# Substitutions in an antibody Fv directed at a MerR-type helix-turn-helix protein

The binder, an antibody Fv, covers a largely helical surface and the adjoining strands and loops of an HTH merR-type domain-containing protein from Actinomycetota. All structures and outcomes described here are computational predictions of the interface, not measurements.

Target sequence: MVEVKVADGLTVGQVAEASGVAASAVRFYGQHGLISSVRTSGNQRRFGPDAACRVKVARVSQRIGLTVAEVAAVLAELPSDPTPADWGRVHDALVAEAEARIGDLRTQLQLLSSGELLCQL

Starting Fv: VH: QVQLVQSGAEVKKPGASVKVSCKASGYTRGLGDIHWVRQAPGQGLEWMGYINPHLGDTKYNEKFKGKATMTSDTSASTAYMELSSLRSDDTAVYYCARGLGDFSLYMGYWGQGTTVTVSS VL: DIVMTQSPSTLSASVGDRVTITCKASQSIEKDLAWYQQKPGKAPKLLISDATTLQSGVPSRFSGSGSGTEFTLTISSLQPDDFATYFCQQLENPPYTFGQGTKLEIK

In silico complex, binder last:
Amino acid sequence: MVEVKVADGLTVGQVAEASGVAASAVRFYGQHGLISSVRTSGNQRRFGPDAACRVKVARVSQRIGLTVAEVAAVLAELPSDPTPADWGRVHDALVAEAEARIGDLRTQLQLLSSGELLCQL
Amino acid sequence: QVQLVQSGAEVKKPGASVKVSCKASGYTRGLGDIHWVRQAPGQGLEWMGYINPHLGDTKYNEKFKGKATMTSDTSASTAYMELSSLRSDDTAVYYCARGLGDFSLYMGYWGQGTTVTVSS
Amino acid sequence: DIVMTQSPSTLSASVGDRVTITCKASQSIEKDLAWYQQKPGKAPKLLISDATTLQSGVPSRFSGSGSGTEFTLTISSLQPDDFATYFCQQLENPPYTFGQGTKLEIK
């Protein structure tokens, strides 16, 4: 388990600002353990130094159409101290997934454009 | 777009159990966080817990541990809450609510409520 | 548990009035606060998230402010449709507790 030190931790607000993702989503990721966090003695969440990047990966994954379970799987592929190669591998996987989804959408568009009534497809 | 439809009103005797259902419909990416909220007659709102079947986690308000059991059937897009060993003070309206979008804790979509009446 | 305390418990006002409902948290919840409107026999309706963010379809006369431990809901010009009970809820830490409610009565 990745351990986040309180003294080095980012607040929910700092992660939100750095990632451009809403604070409510950052809280969701922390509450469900999709991104590692700890609580201070004052019961406030603190996140590790790469949390903003992990949140950005989650947002991109969501925007290309991944479900919450699939987003969790993508985040789980990143180790506790990700190397540039680790980030690159996840990037390439997301590109491949996005390309597959574009292909699927093109196929459905062709069916819709076929001239058949919607109920006949 | 998202609609939550709950099962109908129930009248039960003390000691019985009841299982309330909450079915999500419309264009949705699954159940998300499904929260359960209690409102006794003439009283305020009381958060009971949530279930997220897609992430495989639950969180109960400690007050309702042992009383409430939350489960789900993702294939039917339905969440359930079972109340056991019913007492007269379990008489309330029970709401289910879903978070805004797939990645928010805020309870933006609410079921119509299920009235559970416990009387001898 | 984080205790949410609303004031006043009941508020009477006339159409056109500016009304303010307050909510205090027993510890800091940053901006993790929601406001709900509930009419008799109906489910609550989310008005405001993150203390200040107005939900789609909610009239602009509603606004929220505050952070930390003190929060307000303001209705700038009260309309007849606004009589209801209003609840705050914190979403900083489970259990996600509600305030006890404020009943807004139209004179």
């Amino acid at each position: 388990m990745v351990e986040v030190k309180v003294a080095d931790g980012l607040t929910v607000g700092q992660v939100a600002e750095a990632s451009g993702v809403a604070a409510s989503a950052v809280r969701f990721y922390g509450q469900h353990g999709l991104i590692s966090s700890v609580r201070t003695s004052g019961n406030q969440r603190r996140f590790g130094p790469d949390a903003a990047c992990r949140v950005k990966v989650a947002r991109v994954s969501q925007r290309i159409g991944l479900t919450v379970a699939e987003v969790a799987a993508v985040l789980a592929e990143l180790p506790s101290d990700p190397t540039p190669a680790d980030w690159g591998r996840v990037h390439d996987a997301l590109v491949a997934e996005a390309e597959a989804r574009i292909g699927d959408l093109r196929t459905q568009l062709q069916l819709l454009s076929s001239g058949e009534l919607l109920c006949q497809l | 777009q998202v609609q939550l439809v709950q099962s109908g009103a129930e009248v039960k005797k003390p000691g019985a159990s009841v299982k309330v259902s909450c079915k999500a419909s419309g264009y949705t990416r699954g159940l998300g966080d499904i929260h359960w909220v209690r409102q006794a007659p003439g009283q305020g709102l009381e958060w009971m817990g949530y279930i997220n079947p897609h992430l495989g986690d639950t969180k109960y308000n400690e007050k309702f541990k042992g009383k409430a059991t939350m489960t789900s059937d993702t294939s039917a897009s339905t969440a359930y809450m079972e109340l056991s060993s019913l007492r007269s003070d379990d008489t309330a309206v029970y709401y289910c609510a879903r978070g805004l979008g797939d990645f928010s804790l805020y309870m933006g979509y609410w079921g119509q409520g299920t009235t559970v009446t416990v009387s001898s | 548990d984080i205790v949410m305390t609303q004031s006043p418990s009941t508020l009477s006002a006339s159409v056109g009035d500016r009304v303010t409902i307050t909510c205090k948290a027993s510890q800091s919840i940053e901006k993790d606060l929601a406001w709900y409107q509930q009419k008799p026999g109906k489910a609550p309706k989310l008005l405001i998230s993150d203390a200040t963010t107005l939900q789609s379809g909610v009239p602009s006369r509603f606004s929220g402010s505050g952070s930390g431990t003190e929060f307000t809901l303001t209705i700038s010009s009260l309309q007849p449709d606004d009589f209801a009970t209003y609840f705050c809820q914190q979403l900083e830490n489970p259990p996600y507790t509600f305030g006890q409610g404020t009943k807004l009565e139209i004179k």

Binder residues carry the prefix H: (heavy chain) or L: (light chain), and target residues have none. Numbering is sequential along each chain and follows no antibody scheme.

## Trial 1. H:R29L, H:L55S and L:D32S

Following these substitutions, the Fv is predicted to bind far less tightly than the starting design. Originally, H:R29 hydrogen-bonds to the G65 backbone, H:L55 rests against F28, H32 and V68, and L:D32 forms a salt bridge with R27. The variant cannot be placed reliably on the target. Losing leucine's hydrophobic surface may contribute, but the three effects cannot be separated.

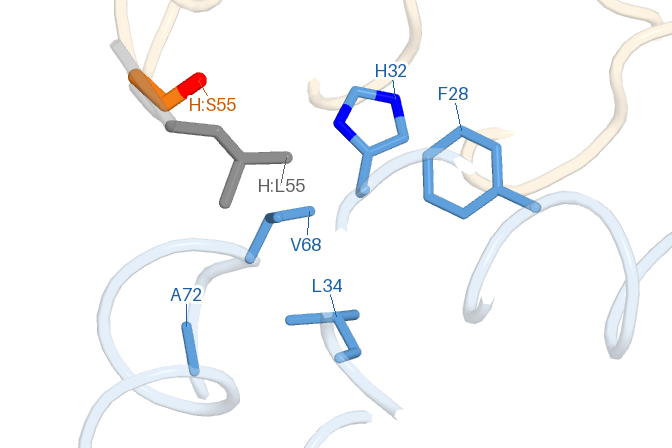
H:L55S beside F28, H32, L34, V68 and A72, with the old side chain gray, the new one orange and target residues blue. The close-ups each come from a single predicted structure, whose polar contacts are dashed; some don't hold up in repeat predictions, and the text doesn't count them.

## Trial 2. L:D32Y

In the model, the L:D32Y mutant looks about equal to the starting design. Tyrosine still lies against R27 but gives up the salt bridge, suggesting that this charge pair is dispensable. Elsewhere, H:L31 and H:H54 reach V68 while H:R29 leaves G65. The substitution is not retained.

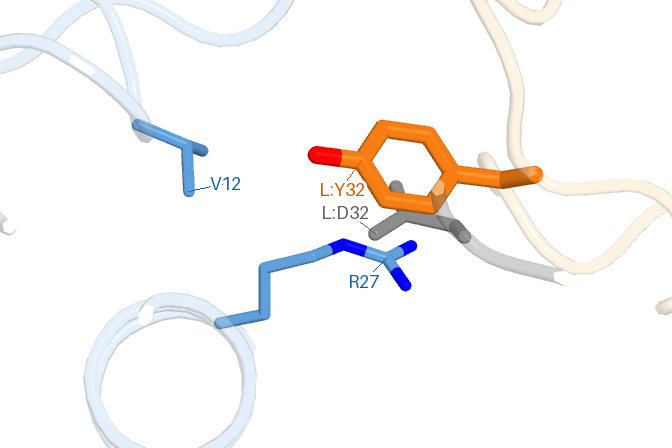
L:D32Y beside V12 and R27.

## Trial 3. H:D102Y, L:Q27T and L:N93H

This combination is predicted to weaken binding. Beforehand, H:D102 and L:Q27 only graze the target, whereas L:N93 hydrogen-bonds to R39 and contacts N43. Histidine may suit that site poorly, but the variant has no dependable modelled position from which to judge. The starting design stands.

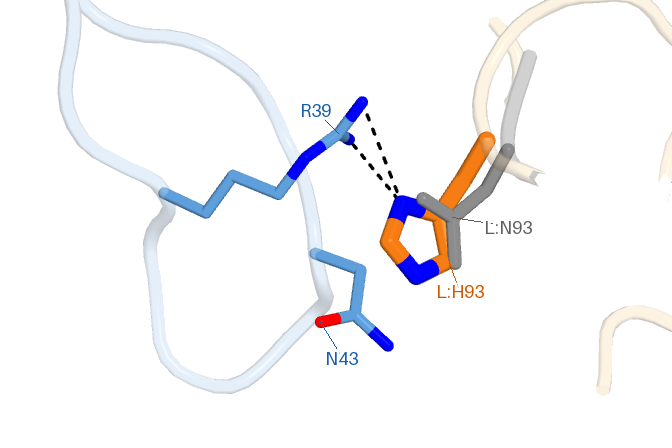
L:N93H beside R39 and N43.

## Trial 4. L:S28N

Computed binding after L:S28N is on par with that of the starting design. Serine in this CDR-L1 position only brushes Q44, while asparagine lies against it and adds a backbone hydrogen bond. H:R29 meanwhile loses its packing against G65. The new contacts bring no evident benefit, and serine stays.

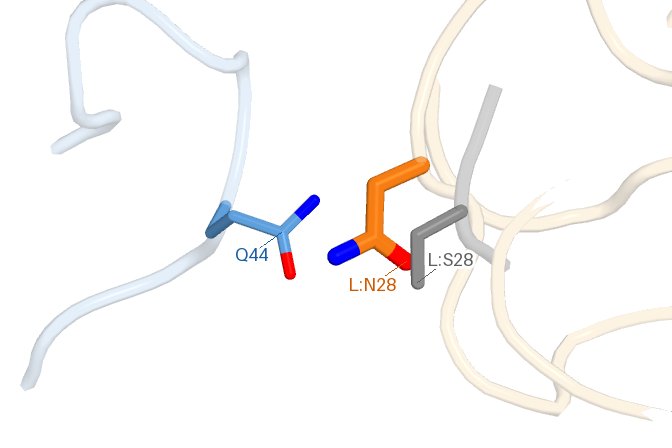
L:S28N beside Q44.

## Trial 5. H:D33E

Following H:D33E, the Fv is expected to bind more tightly. Both acids hydrogen-bond to H32 from CDR-H1, and the longer glutamate may do so with better geometry. Nearby, H:H54 gains contact with V68, although H:N52 no longer rests on H32. This variant becomes the best design so far.

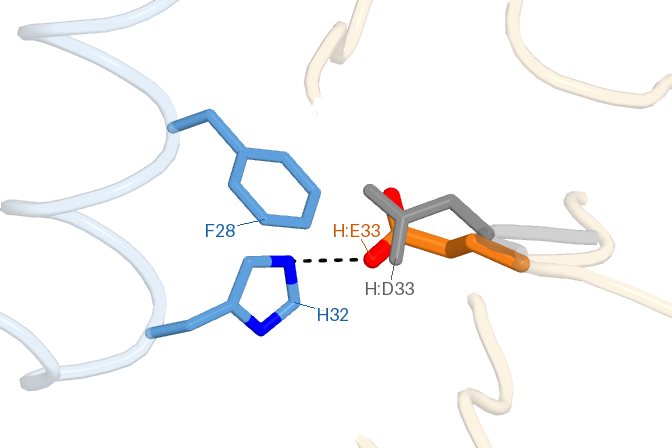
H:D33E beside F28 and H32.

## Trial 6. H:Y50R, H:D57K and H:Y106I

This mutant looks like a step backward in the prediction. H:Y50 and H:D57 hydrogen-bond to Q31 and H32, respectively, and their basic replacements bond to the backbones of those residues while touching H32. Isoleucine loses most of the contact that H:Y106 makes with S24. Positive charge around H32 may be unfavorable, though it is not tested alone, and the set is dropped.

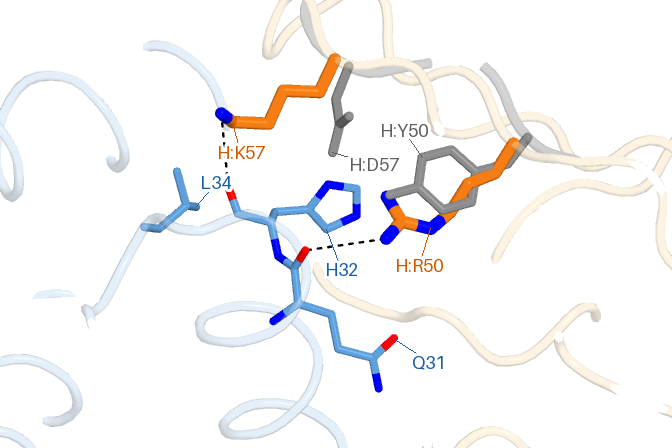
H:Y50R and H:D57K beside Q31, H32 and L34.

## Trial 7. H:F103E and L:D32A

Together, these substitutions are predicted to strengthen binding. In CDR-H3, H:F103 contacts F28, Y29, Q62, V68 and V71. Glutamate gives up the valines but keeps the rest and hydrogen-bonds to Y29, which phenylalanine cannot do.

L:A32 still touches R27, and L:E92 takes over the salt bridge. The gain may reflect a new polar bond made while R27 remains paired, but neither substitution can be credited alone. Both are carried forward with H:D33E.

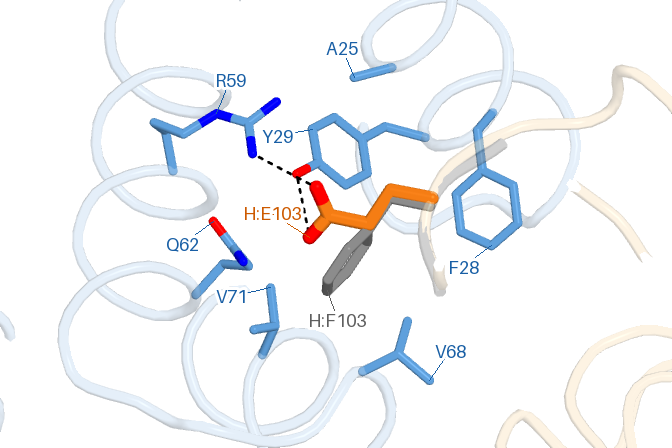
H:F103E among A25, F28, Y29, R59, Q62, V68 and V71.

## Trial 8. H:N52T, L:E30S and L:N93E

Modelled binding after these substitutions is far worse than that of the best design so far. H:T52 preserves the contact with H32, and L:E93 gains a salt bridge to R39 and a hydrogen bond to N43. However, L:E30S removes the salt bridge to R46. That loss is a plausible cause, although the longer side chain at L:93 could also fit poorly. None is kept.

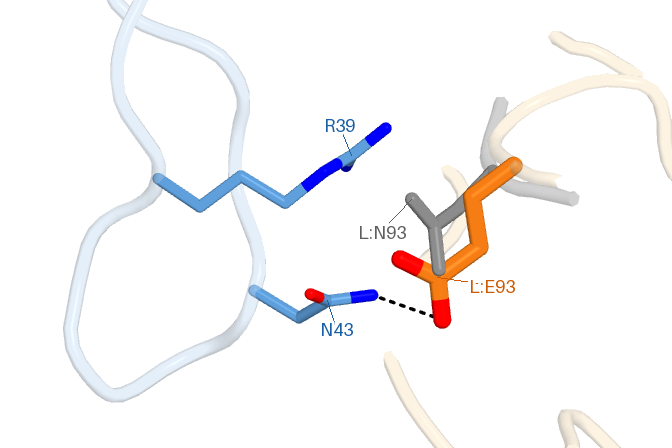
L:N93E beside R39 and N43.

## Trial 9. H:H54D, H:D57L and H:E103F

With these substitutions, the Fv is expected to bind less tightly. H:D54 sits more closely against V68, H:L57 trades a hydrogen bond to H32 for packing, and H:F103 regains the valines at the expense of the Y29 hydrogen bond. H:Y50 also disengages from Q31. Added packing apparently fails to compensate for the lost polar bonds, and the variant is set aside.

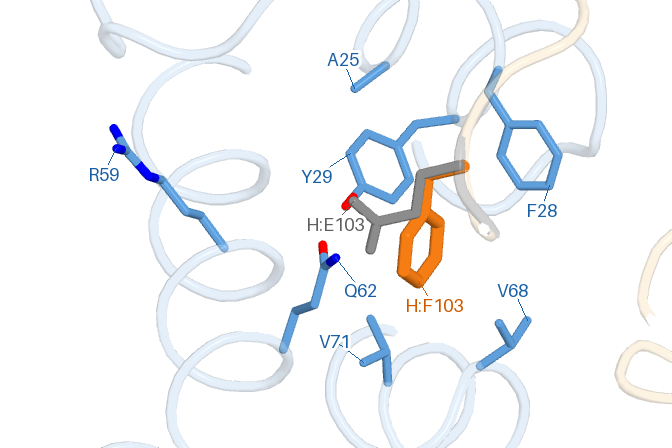
H:E103F among A25, F28, Y29, R59, Q62, V68 and V71.

## Trial 10. H:G56R

The H:G56R mutant looks essentially neutral in the model. Neither glycine nor arginine makes a persistent target contact from this CDR-H2 position, which probably explains why the added bulk and charge are tolerated. Glycine is retained.

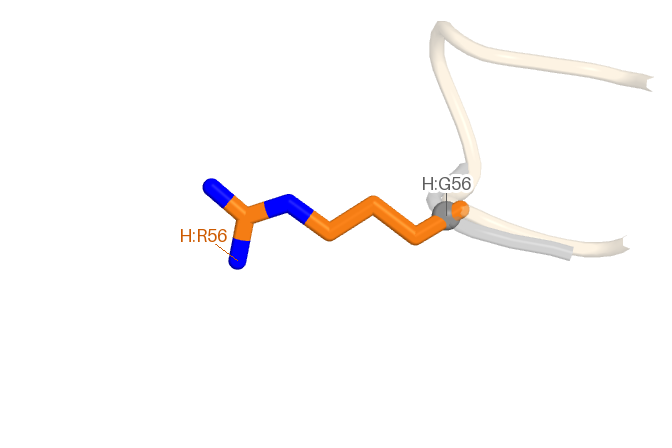
H:G56R, with no target residue near enough to be drawn.

## Trial 11. H:L105H and L:A32D

This pair is predicted to weaken binding greatly. H:L105 lies across R27, F28 and Q31, whereas histidine leaves R27 for H32, and L:Y96 loses its hydrogen bond to Q31. L:D32 restores its salt bridge to R27. Because earlier designs accommodate that aspartate, the polar ring replacing leucine is the likelier cause, though it is not isolated. Both are discarded.

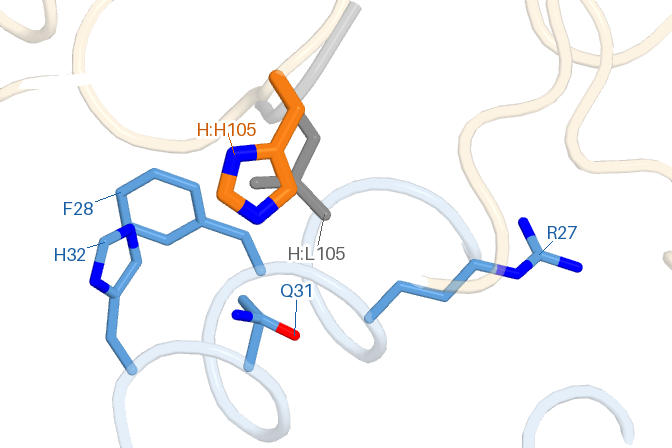
H:L105H beside R27, F28, Q31 and H32.

## Trial 12. H:E33H and H:D57H

Predicted binding after these substitutions is far below that of the best design so far. Both original carboxylates hydrogen-bond to H32, and the variant yields no trustworthy bound arrangement. The result suggests that H32 favors at least one acidic partner, and both acids stay.

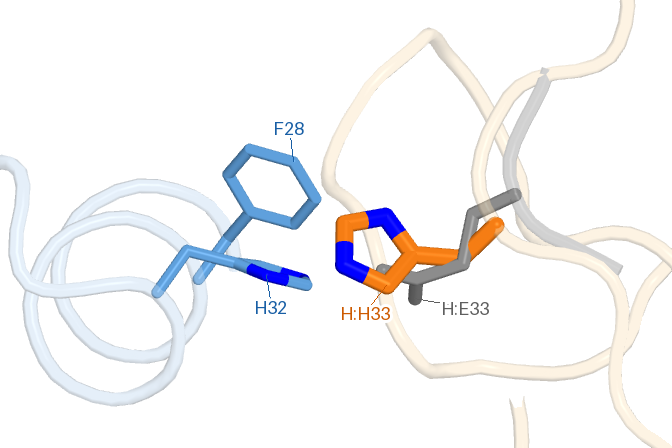
H:E33H beside F28 and H32, with the variant laid onto the earlier design's pose.

## Trial 13. L:K31Q

Following L:K31Q, the Fv is expected to bind about as tightly as the best design so far. Lysine and glutamine each only skim R27, so the charge here probably matters little. L:D50 gains a hydrogen bond to the S24 backbone without apparent benefit, and lysine remains.

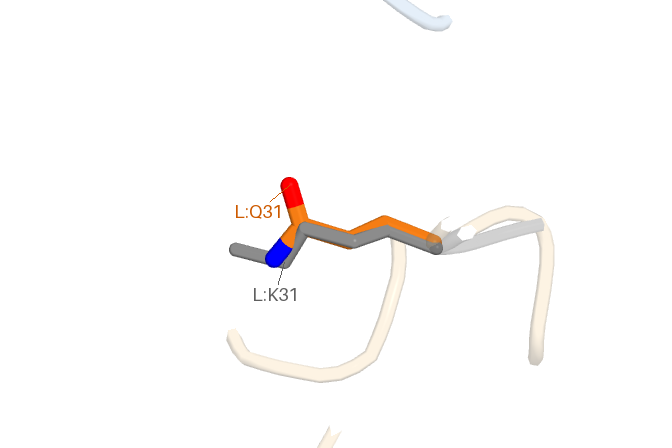
L:K31Q, with no target residue within drawing range.

## Trial 14. H:E33D, H:E103F and L:P94F

This mutant looks like a setback in computed binding. H:D33 bonds to Q31 as well as H32, H:F103 loses the Y29 hydrogen bond, and L:F94 contacts Q31 as proline does. H:Y50 also loses its bond to Q31, and H:L105 leaves F28. The reversions point the same way as trials 5 and 7, but L:P94F may share the cost. None is adopted.

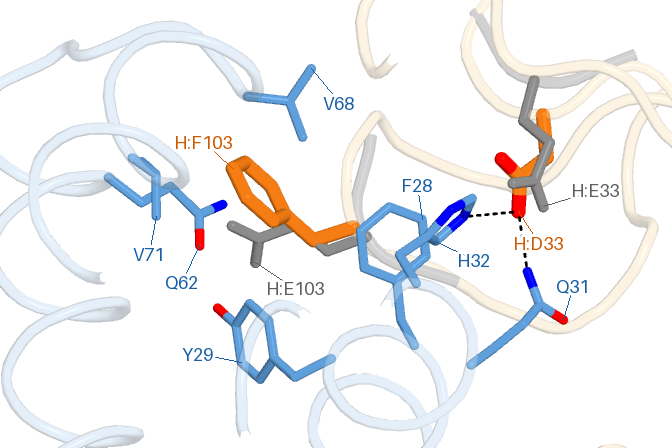
H:E103F and H:E33D among F28, Y29, Q31, H32, Q62, V68 and V71.

## Trial 15. H:D102E, H:Y106D and L:N93D

These substitutions are predicted to strengthen binding. In CDR-L3, L:D93 turns the hydrogen bond with R39 into a salt bridge and also bonds to N43. H:E102 remains peripheral, H:D106 largely withdraws from S24, and H:R29 engages the G65 and L66 backbones.

Charge pairing with R39 may help, but glutamate makes the same contacts in the much poorer variant of trial 8, so those contacts alone do not explain the result. All three substitutions are carried forward.

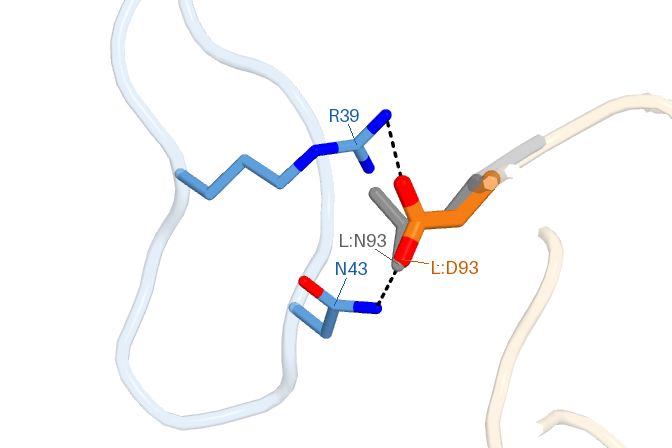
L:N93D beside R39 and N43.

## The best design and what the target favors

The trial 15 variant ranks best overall, with predicted binding far better than that of the start and a confidently modelled interface. It carries H:D33E, H:D102E, H:F103E, H:Y106D, L:D32A and L:N93D.

Final Fv: VH: QVQLVQSGAEVKKPGASVKVSCKASGYTRGLGEIHWVRQAPGQGLEWMGYINPHLGDTKYNEKFKGKATMTSDTSASTAYMELSSLRSDDTAVYYCARGLGEESLDMGYWGQGTTVTVSS VL: DIVMTQSPSTLSASVGDRVTITCKASQSIEKALAWYQQKPGKAPKLLISDATTLQSGVPSRFSGSGSGTEFTLTISSLQPDDFATYFCQQLEDPPYTFGQGTKLEIK

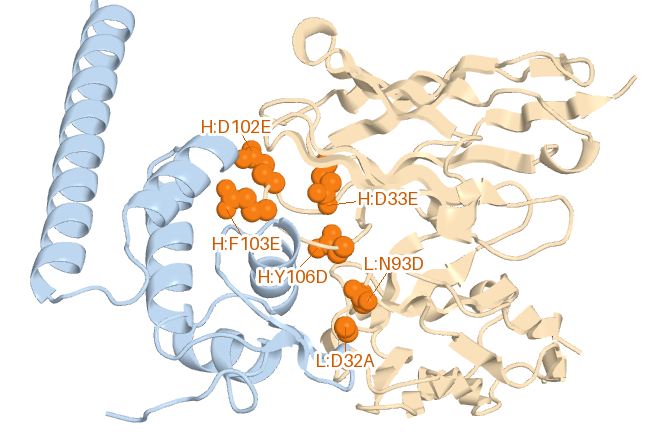
The final complex, with the target pale blue, the binder pale orange and side chains that differ from the start as orange spheres.

The predictions favor acidic side chains arranged around a hydrophobic center. Leucines at H:55 and H:105 cover F28 and its neighbors, H:E33 and H:D57 engage H32, and H:E103 bonds to Y29. Tyrosines at H:50 and L:96 hydrogen-bond to Q31. The light chain meets the target's arginines with acids, pairing L:D50 with R27, L:E30 with R46, and L:E92 and L:D93 with R39, while L:32 needs no charge. Among the gains, only that from glutamate at H:33 is isolated by a single substitution.

The predictions disfavor combinations that make the central leucines polar, replace the acids around H32, or remove the partner of R46. Substitutions at the margins, at H:56, L:28 and L:31, leave expected binding about the same.